The target was a DUF732 domain-containing protein from Nocardia, possibly a single domain of it, and the binder was an antibody Fv. All structures and binding outcomes here were computed, and no measured affinity backs them.

Target sequence: EAPERPQPVPTEAVPPADTSGLSAKDKRFLDELAKQGITPSTPDIALSIGAYVCQGTAAGASDQDLMTFVNAMAGSDPSFDPSKMPVEKAGQIYITTARATYCQ

Starting design: VH: QVQLQQSGAELVKPGASVKLSCKASGYTSTSDITNWVRQRPEQGLEWIGWIAFGKGKTQYNEKFKGKATLTTDTSSSTAYMQLSRLTSEDSAVYFCARIYFGINEFYWGQGTLVTVSA VL: DIVMTQSPATLSVTPGDRVSLSCRASQSVGMLLHWYQQKSHESPRLLIKYMFFRDSGIPSRFSGSGSGSDFTLSINSVEPEDVGVYYCQNIFQYPFTFGAGTKLELK

Here is the predicted structure of the unmutated complex.
């Protein structure tokens, strides 16, 4: 497995990742996910999982109740690499992190 | 199998209030959300709001704040919606739809017709 | 409010046709979109939850796809019993708005 020669310049030079629609709460959620090793390919995926978790939390759902769809959504992320992290671990991180940040 | 049974049709005068019910049978859980949806004649669906059965938390469509009030009775597994200060524009079929997070299932009631007639 | 725009308004089909119904959101709703079928004089029935999960008991001819703000409900071989109105619903951001519906009819 030989690494490819580094590209001389990134192809994206202009705006930072589009944060125009992201609240401070959204960014805190994304930042905490990143600390836990989860970097979604787009904010939309993470915010969808967060919204689902918050809806279930309002209903009194347990982590176990939420895991099926959280795992499916996390695993559908093009950037998700199951060789680096099992989807079940990613799902639990999403649930725990959303409850601590996004659902507050 | 889960069934949601809604209360019977209402015929009321303008200015009145009604309280509609939505009772679950078969499977009961405190881990659910009951949504309420309005369908006026020859129109589509309008989301009114939801109530979380176990905790009583609510969310309302701003259009329906002051019009609709959502409550629950945990012991009978029944969700309620009170509609206040009715006008002819409130004549519609009102549906409940319950999401059970523990079994990842979603069920609709049969609807309750409310007719507001002077 | 997020506006959900469904097209076409009416779709006339022959049994066996493969059809696609479009739903577009005025802002991203991510994966948090439901599809419903409502037959004449009935309550709606959930078909597809969270963009692509079929609800229990829904025939495999129904499938959902899309992302963010552009969603498709597909029926790969229409049957006469599929006549009805199909609605999409944003469940990402309050209020949880519905589209105006696509009426599927036989022709």

Numbering is sequential along each chain. Binder residues are marked HC (heavy chain) or LC (light chain), and unmarked residues are the target's.

The starting Fv lay along the target helix spanning D44 to A59. At one end, LC S28 hydrogen-bonded to D44, while LC M31, LC L32 and LC F92 surrounded S48. LC I91 used its backbone to bond with Q55. At the other end, HC I33, HC W50 and HC K57 covered A58 and A59. HC F101 sat among Y52, Q55, G56, A59, A61 and L66, and HC N104, LC K49, LC Y50 and LC F53 gathered around F69 on a neighbouring helix.

## Round 1: HC G102S/LC G30L

Once HC G102S/LC G30L was introduced, the Fv became a tighter binder in the prediction. Both glycines had only grazed the target. In CDR-H3, HC S102 now rested against D65, and in CDR-L1, LC L30 lay across D44, L47 and S48. LC F53 also reached M73 and S76, although LC S28 lost its hydrogen bond. Filling empty space probably helped, but the credit could not be divided. This variant became the current lead.

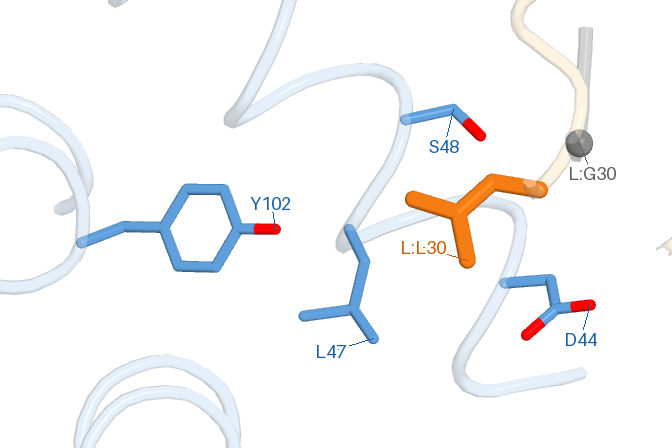
LC G30L beside D44, L47 and S48, with the old side chain gray, the new one orange and target residues blue. In every panel, a dashed line is a polar contact in that particular model; the text counts only contacts that most of the models share.

## Round 2: LC L30T/M31V

Predicted binding under LC L30T/M31V was severely impaired. LC T30 gained a hydrogen bond to S48 but lost L47. LC V31 kept its backbone bond to S48, yet no longer lay against that residue or I45. These short, branched side chains apparently covered the helix too poorly for a new polar bond to compensate.

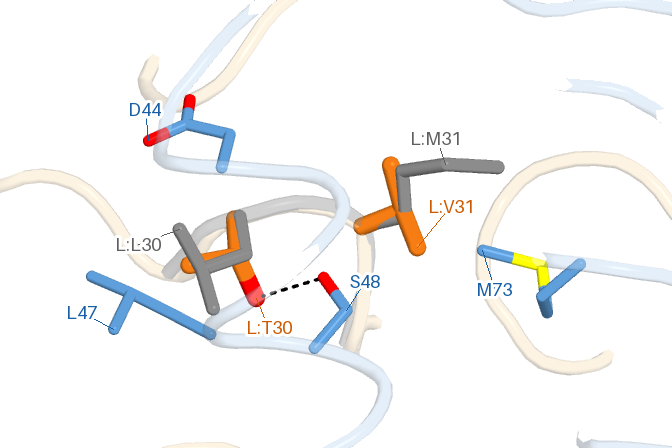
LC L30T/M31V near D44, L47, S48 and M73, with the old binder laid onto the new pose.

## Round 3: HC F101I/S102V/N104S and LC L30T

The variant carrying HC F101I/S102V/N104S and LC L30T was predicted to bind far less strongly than the current lead. HC I101 only skimmed the hollow around Y52, G56 and L66 that the ring had filled. HC V102 still met D65, but HC S104 drew back from F69, LC T30 lost D44 and L47, and the pose shifted. Shrinking several contacting side chains at once probably removed too much support.

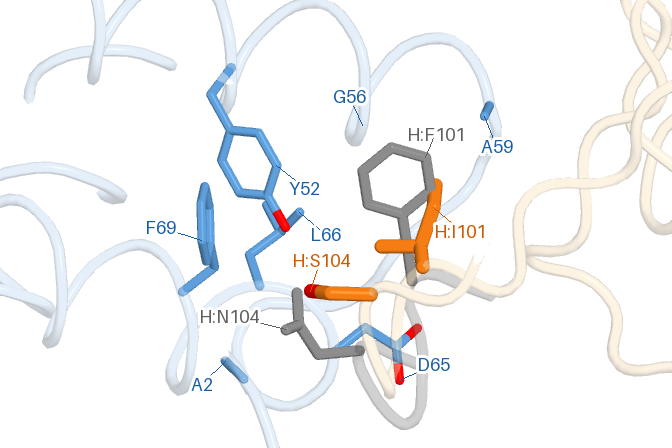
HC F101I/N104S among Y52, G56, A59, L66 and F69.

## Round 4: HC S31V/LC Y50M

The HC S31V/LC Y50M variant's modelled grip was about as tight as before. In CDR-H1, HC S31 had touched A61 and hydrogen-bonded to D65, whereas valine gave up that bond and leaned on G60 and A61. In CDR-L2, LC M50 kept F69 but lost Y52. Neither lost contact seemed indispensable, and the current lead was kept.

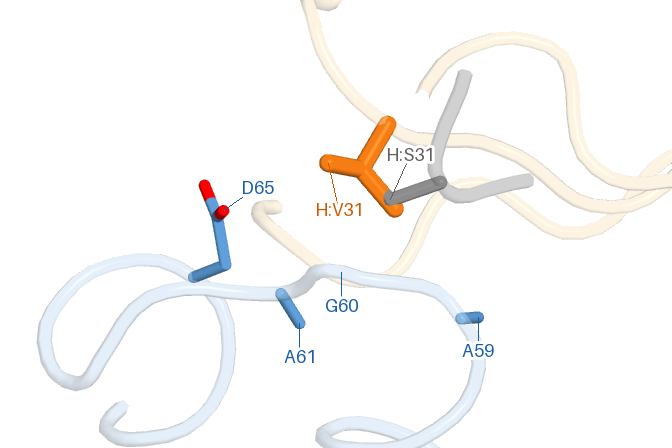
HC S31V next to G60, A61 and D65.

## Round 5: HC S31Y/LC K49Y

With HC S31Y/LC K49Y in place, the Fv became a much weaker predicted binder. HC Y31 touched A61 and D65 without the serine's hydrogen bond, and framework residue LC Y49 met F69 as the lysine had. The pose moved, bringing HC W50 and HC K57 onto A59 and taking HC S102 off D65. One or both rings may have been too bulky for the original fit.

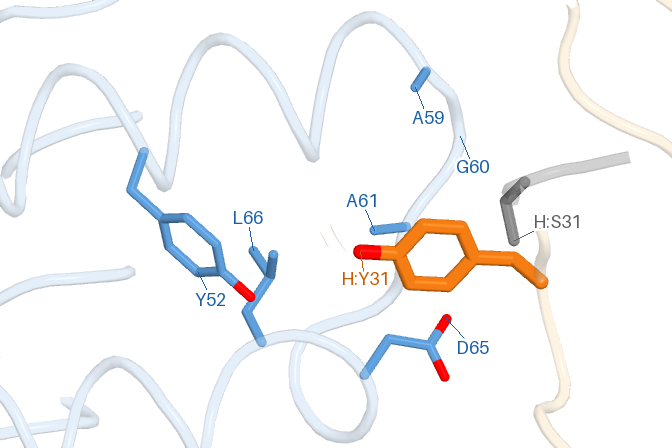
HC S31Y near A59, G60, A61 and D65.

## Round 6: HC S31D/LC L30V

Under HC S31D/LC L30V, computed binding was sharply impaired. LC V30 touched the same residues as leucine. HC D31, however, replaced a hydrogen bond to D65 with a negative charge close to that acidic side chain. Repulsion was the most evident explanation, though the smaller valine may have contributed.

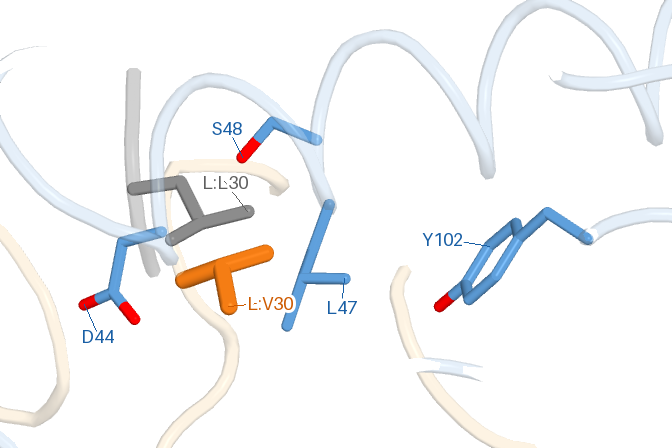
LC L30V facing D44, L47 and S48.

## Round 7: HC K55N/LC I91V

The HC K55N/LC I91V variant was predicted to bind more strongly than the current lead. In CDR-H2, HC K55 had hardly reached T57 and A58, but asparagine hydrogen-bonded to the A58 backbone. Carbonyls at a helix end often lack partners, which plausibly suited a short amide. In CDR-L3, LC V91 preserved the backbone bond to Q55. Both mutations were carried forward.

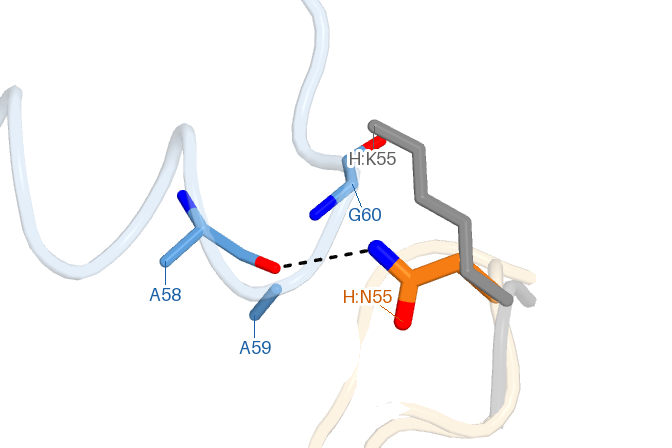
HC K55N beside A58, A59 and G60, with the old binder laid onto the new pose.

## Round 8: HC G54W and LC L32Y/F52Y/F92D

The predicted grip of the variant with HC G54W and LC L32Y/F52Y/F92D was far looser than before. Previously, HC G54 had sat near A59, LC L32 against S48, LC F52 against V9, and LC F92 loosely by A51, Q55 and Y102. The variant could not be placed reliably on the target, so there were no new contacts to interpret. Crowding or the added charge were only possible causes.

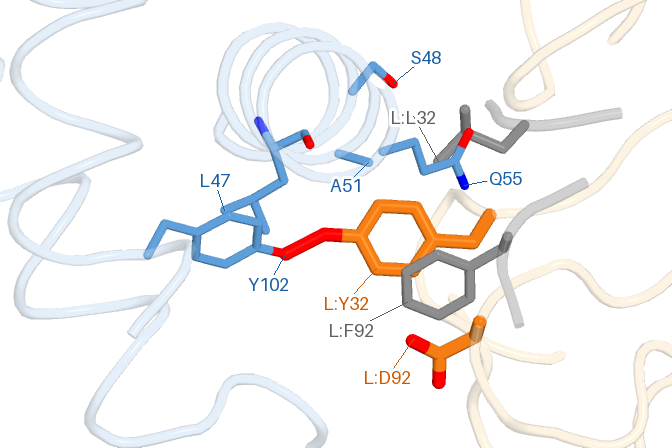
LC L32Y/F92D with L47, S48, A51, Q55 and Y102.

## Round 9: HC S31R/LC L32V

Introducing HC S31R/LC L32V made the Fv a weaker binder in the model. HC R31 formed a salt bridge with D65 and added G60, while LC V32 remained against S48. These contacts did not explain the decline. Immobilizing a long arginine, or shortening the leucine, may have cost more than the charge pair returned.

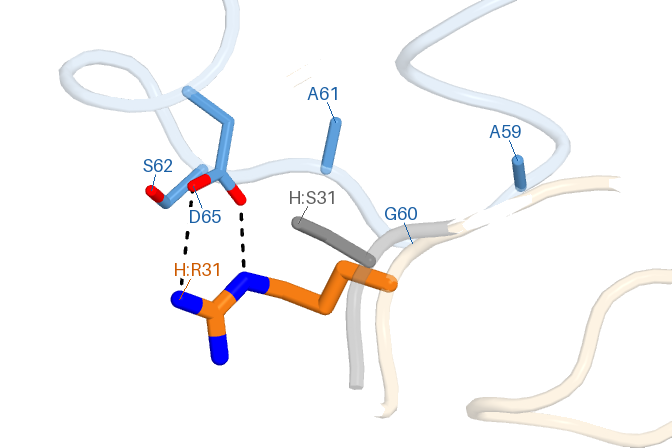
HC S31R alongside G60, A61 and D65.

## Round 10: HC N55H and LC L30F/K49R/Y50K

Binding under HC N55H and LC L30F/K49R/Y50K was predicted to be greatly impaired. HC H55 touched G60 but forfeited the bond to A58. LC F30 reached L22 and D44, keeping L47 while leaving S48. LC R49 and LC K50 both lay against F69, with the lysine also meeting Y52. The lost bond and the positive charge beside an aromatic, largely nonpolar patch were both plausible liabilities.

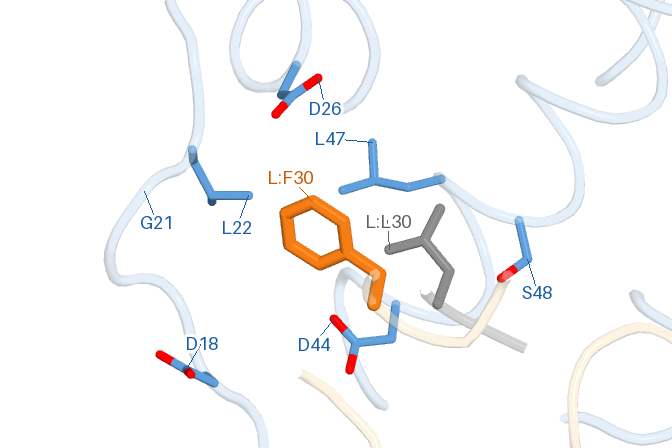
LC L30F near L22, D44, L47 and S48.

## Round 11: HC K57N/F101Y and LC L32M/M51A

The variant with HC K57N/F101Y and LC L32M/M51A bound more strongly than the current lead, by computation. HC N57 turned a faint contact with A58 into a backbone hydrogen bond, joining HC N55. HC Y101 kept Y52 and G56 and exchanged L66 for A59 and A61. LC M32 extended from S48 to A51, while LC A51 gave up only a marginal contact with A13. Framework residue LC S67 also bonded to D44. Better coverage of the helix probably helped, though no mutation was tested alone. All four entered the current lead.

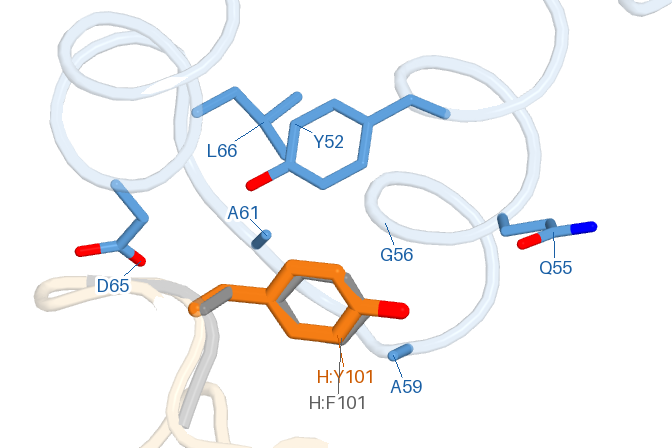
HC F101Y among Y52, G56, A59, A61 and L66.

## Round 12: HC S102I/LC F92Y

The HC S102I/LC F92Y variant's expected grip was no tighter or looser than before. HC I102 rested on D65 as serine had. LC Y92 kept the A51 contact and the backbone bond to Q55. The extra bulk and hydroxyl found no new partners, and neither mutation was adopted.

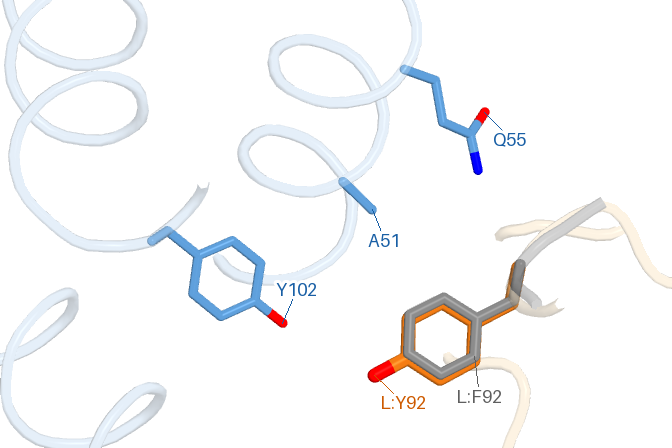
LC F92Y beside A51, Q55 and Y102.

## Round 13: LC F52L/F53Y/S56D/F92G

Once LC F52L/F53Y/S56D/F92G was introduced, the Fv was predicted to be neither a tighter nor a weaker binder. LC L52 let go of V9 and P10. LC Y53 lost P6, kept F69 and M73, and hydrogen-bonded to S76. LC D56, like the serine, made no lasting contact, while LC G92 lost A51 and the bond to Q55. The lost contacts were apparently minor or offset by the gains. The current lead stayed.

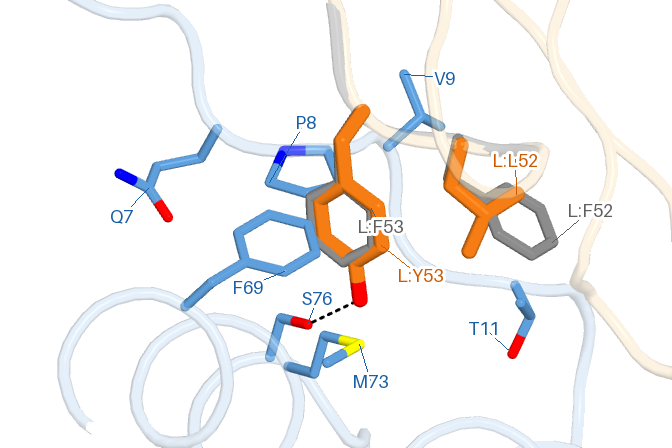
LC F52L/F53Y near V9, F69, M73 and S76.

## Round 14: HC N104F/LC F92L

Modelled binding under HC N104F/LC F92L was preserved. HC F104 added Y52 to the asparagine's contact with F69. LC L92 lost A51 but retained the Q55 bond, which came from its backbone. The gain and loss may have cancelled, or both may have been small, and the current lead was unchanged.

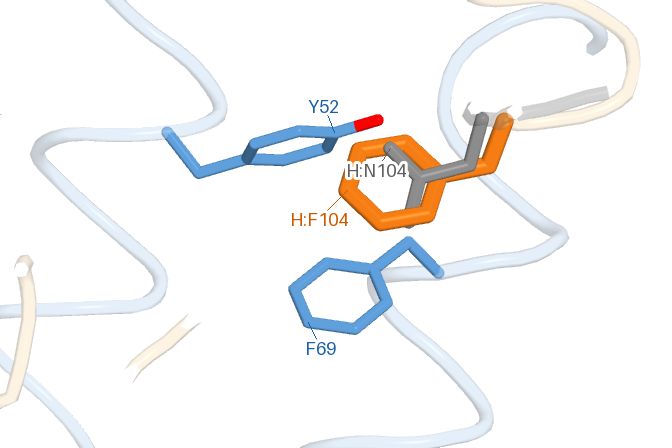
HC N104F with Y52 and F69.

## Round 15: HC I33V/Y101F/N104F and LC M31L

The variant bearing HC I33V/Y101F/N104F and LC M31L was predicted to bind about as strongly as the current lead. HC V33 receded from A59, where HC W50 moved in. HC F101 kept the tyrosine's contacts and added D65, suggesting the hydroxyl was dispensable. HC F104 spread from F69 to Y52 and T68. LC L31 retained I45 and the backbone bond, and also lay against S48 and M73. The broader contact brought no clear benefit, and nothing was carried forward.

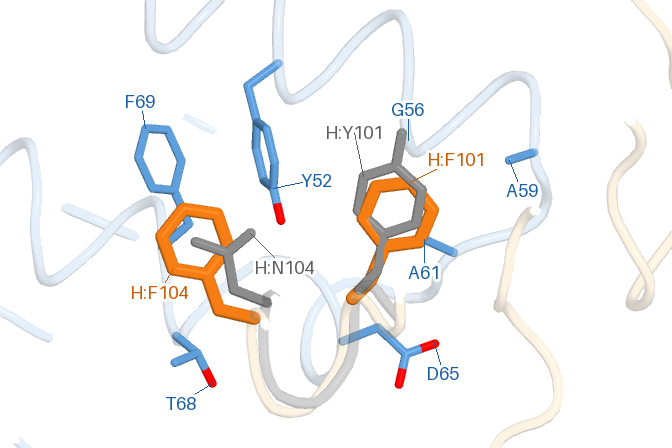
HC Y101F/N104F among Y52, G56, D65, T68 and F69.

## Round 16: LC L30Q/S56Y

The LC L30Q/S56Y variant's computed grip was looser than before. LC Q30 kept L47 but traded S48 for D44. LC position 56 stayed clear of the target with either side chain, so the likelier cause was a polar amide replacing leucine beside the nonpolar L47.

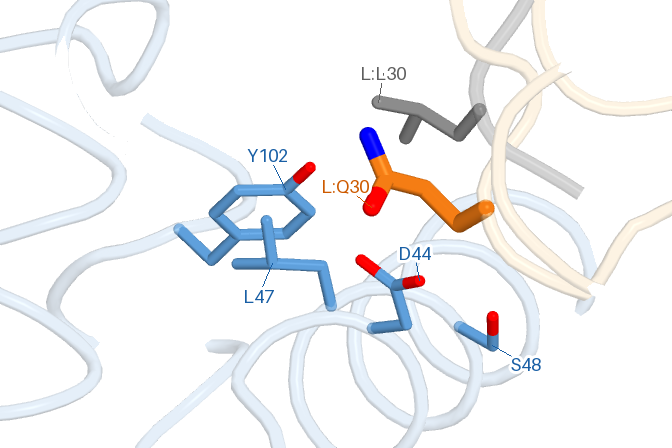
LC L30Q next to D44, L47 and S48.

## Round 17: HC A52L/LC L30I

After HC A52L/LC L30I, the Fv became a weaker predicted binder. HC L52 met A59 as alanine had, and LC I30 added D44 to L47 and S48. However, HC N55 and HC N57 lost their bonds to A58, and HC S31 lost its bond to D65. The larger HC L52 may have pushed these loops away, although an effect of isoleucine's branching could not be excluded.

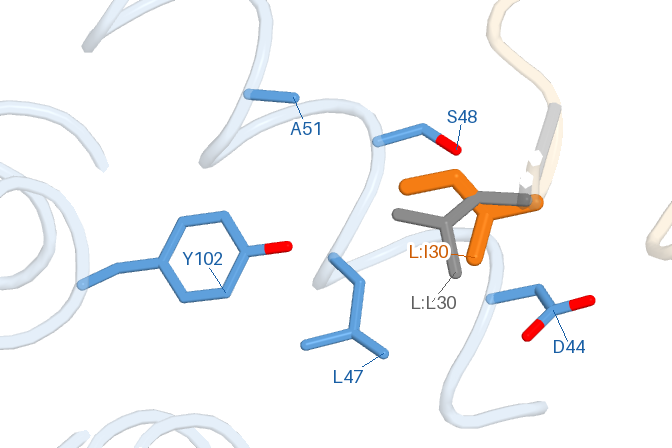
LC L30I against D44, L47 and S48.

## The resulting design

The best design was the one from round 11, carrying HC K55N/K57N/F101Y/G102S and LC G30L/L32M/M51A/I91V. It was predicted to bind far better than the start, with a confidently modelled interface.

Final sequence: VH: QVQLQQSGAELVKPGASVKLSCKASGYTSTSDITNWVRQRPEQGLEWIGWIAFGNGNTQYNEKFKGKATLTTDTSSSTAYMQLSRLTSEDSAVYFCARIYYSINEFYWGQGTLVTVSA VL: DIVMTQSPATLSVTPGDRVSLSCRASQSVLMMLHWYQQKSHESPRLLIKYAFFRDSGIPSRFSGSGSGSDFTLSINSVEPEDVGVYYCQNVFQYPFTFGAGTKLELK

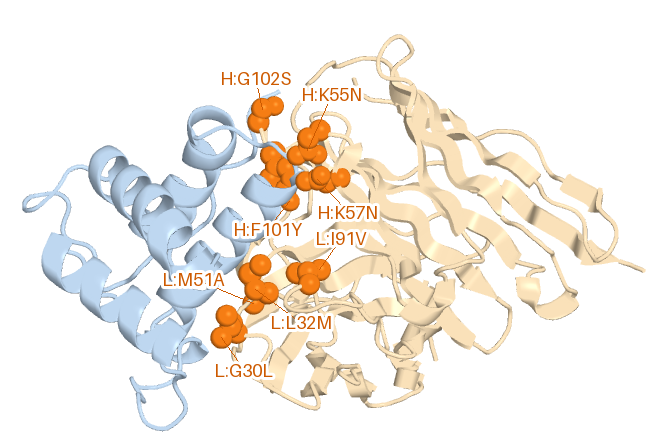
The final complex, with the target pale blue, the binder pale orange and side chains that differ from the start as orange spheres.

## What this target wants

Because mutations came in groups, these preferences are inferences. Along the D44 to A59 helix, the predictions favored leucine at LC 30 against L47 and S48, and every variant replacing it fared worse. Methionine or leucine suited LC 31 and LC 32, whereas valine at either appeared only in weaker predicted binders.

At the helix end, they favored asparagines at HC 55 and HC 57 bonding to the A58 backbone, with a small residue at HC 52. HC 101 was best served by an aromatic ring over Y52 and G56. Near D65, serine or valine suited HC 31, and serine or isoleucine suited HC 102. Around F69, tyrosine or methionine worked at LC 50, and either phenylalanine or tyrosine at LC 53. HC 104 accepted asparagine or phenylalanine, and LC 92 tolerated a range of uncharged residues.

The predictions argued against an acid facing D65, large side chains at HC 31, extra positive charge by F69, and shrinking the residues that covered the helix. An added contact, even a salt bridge, did not by itself mean tighter predicted binding.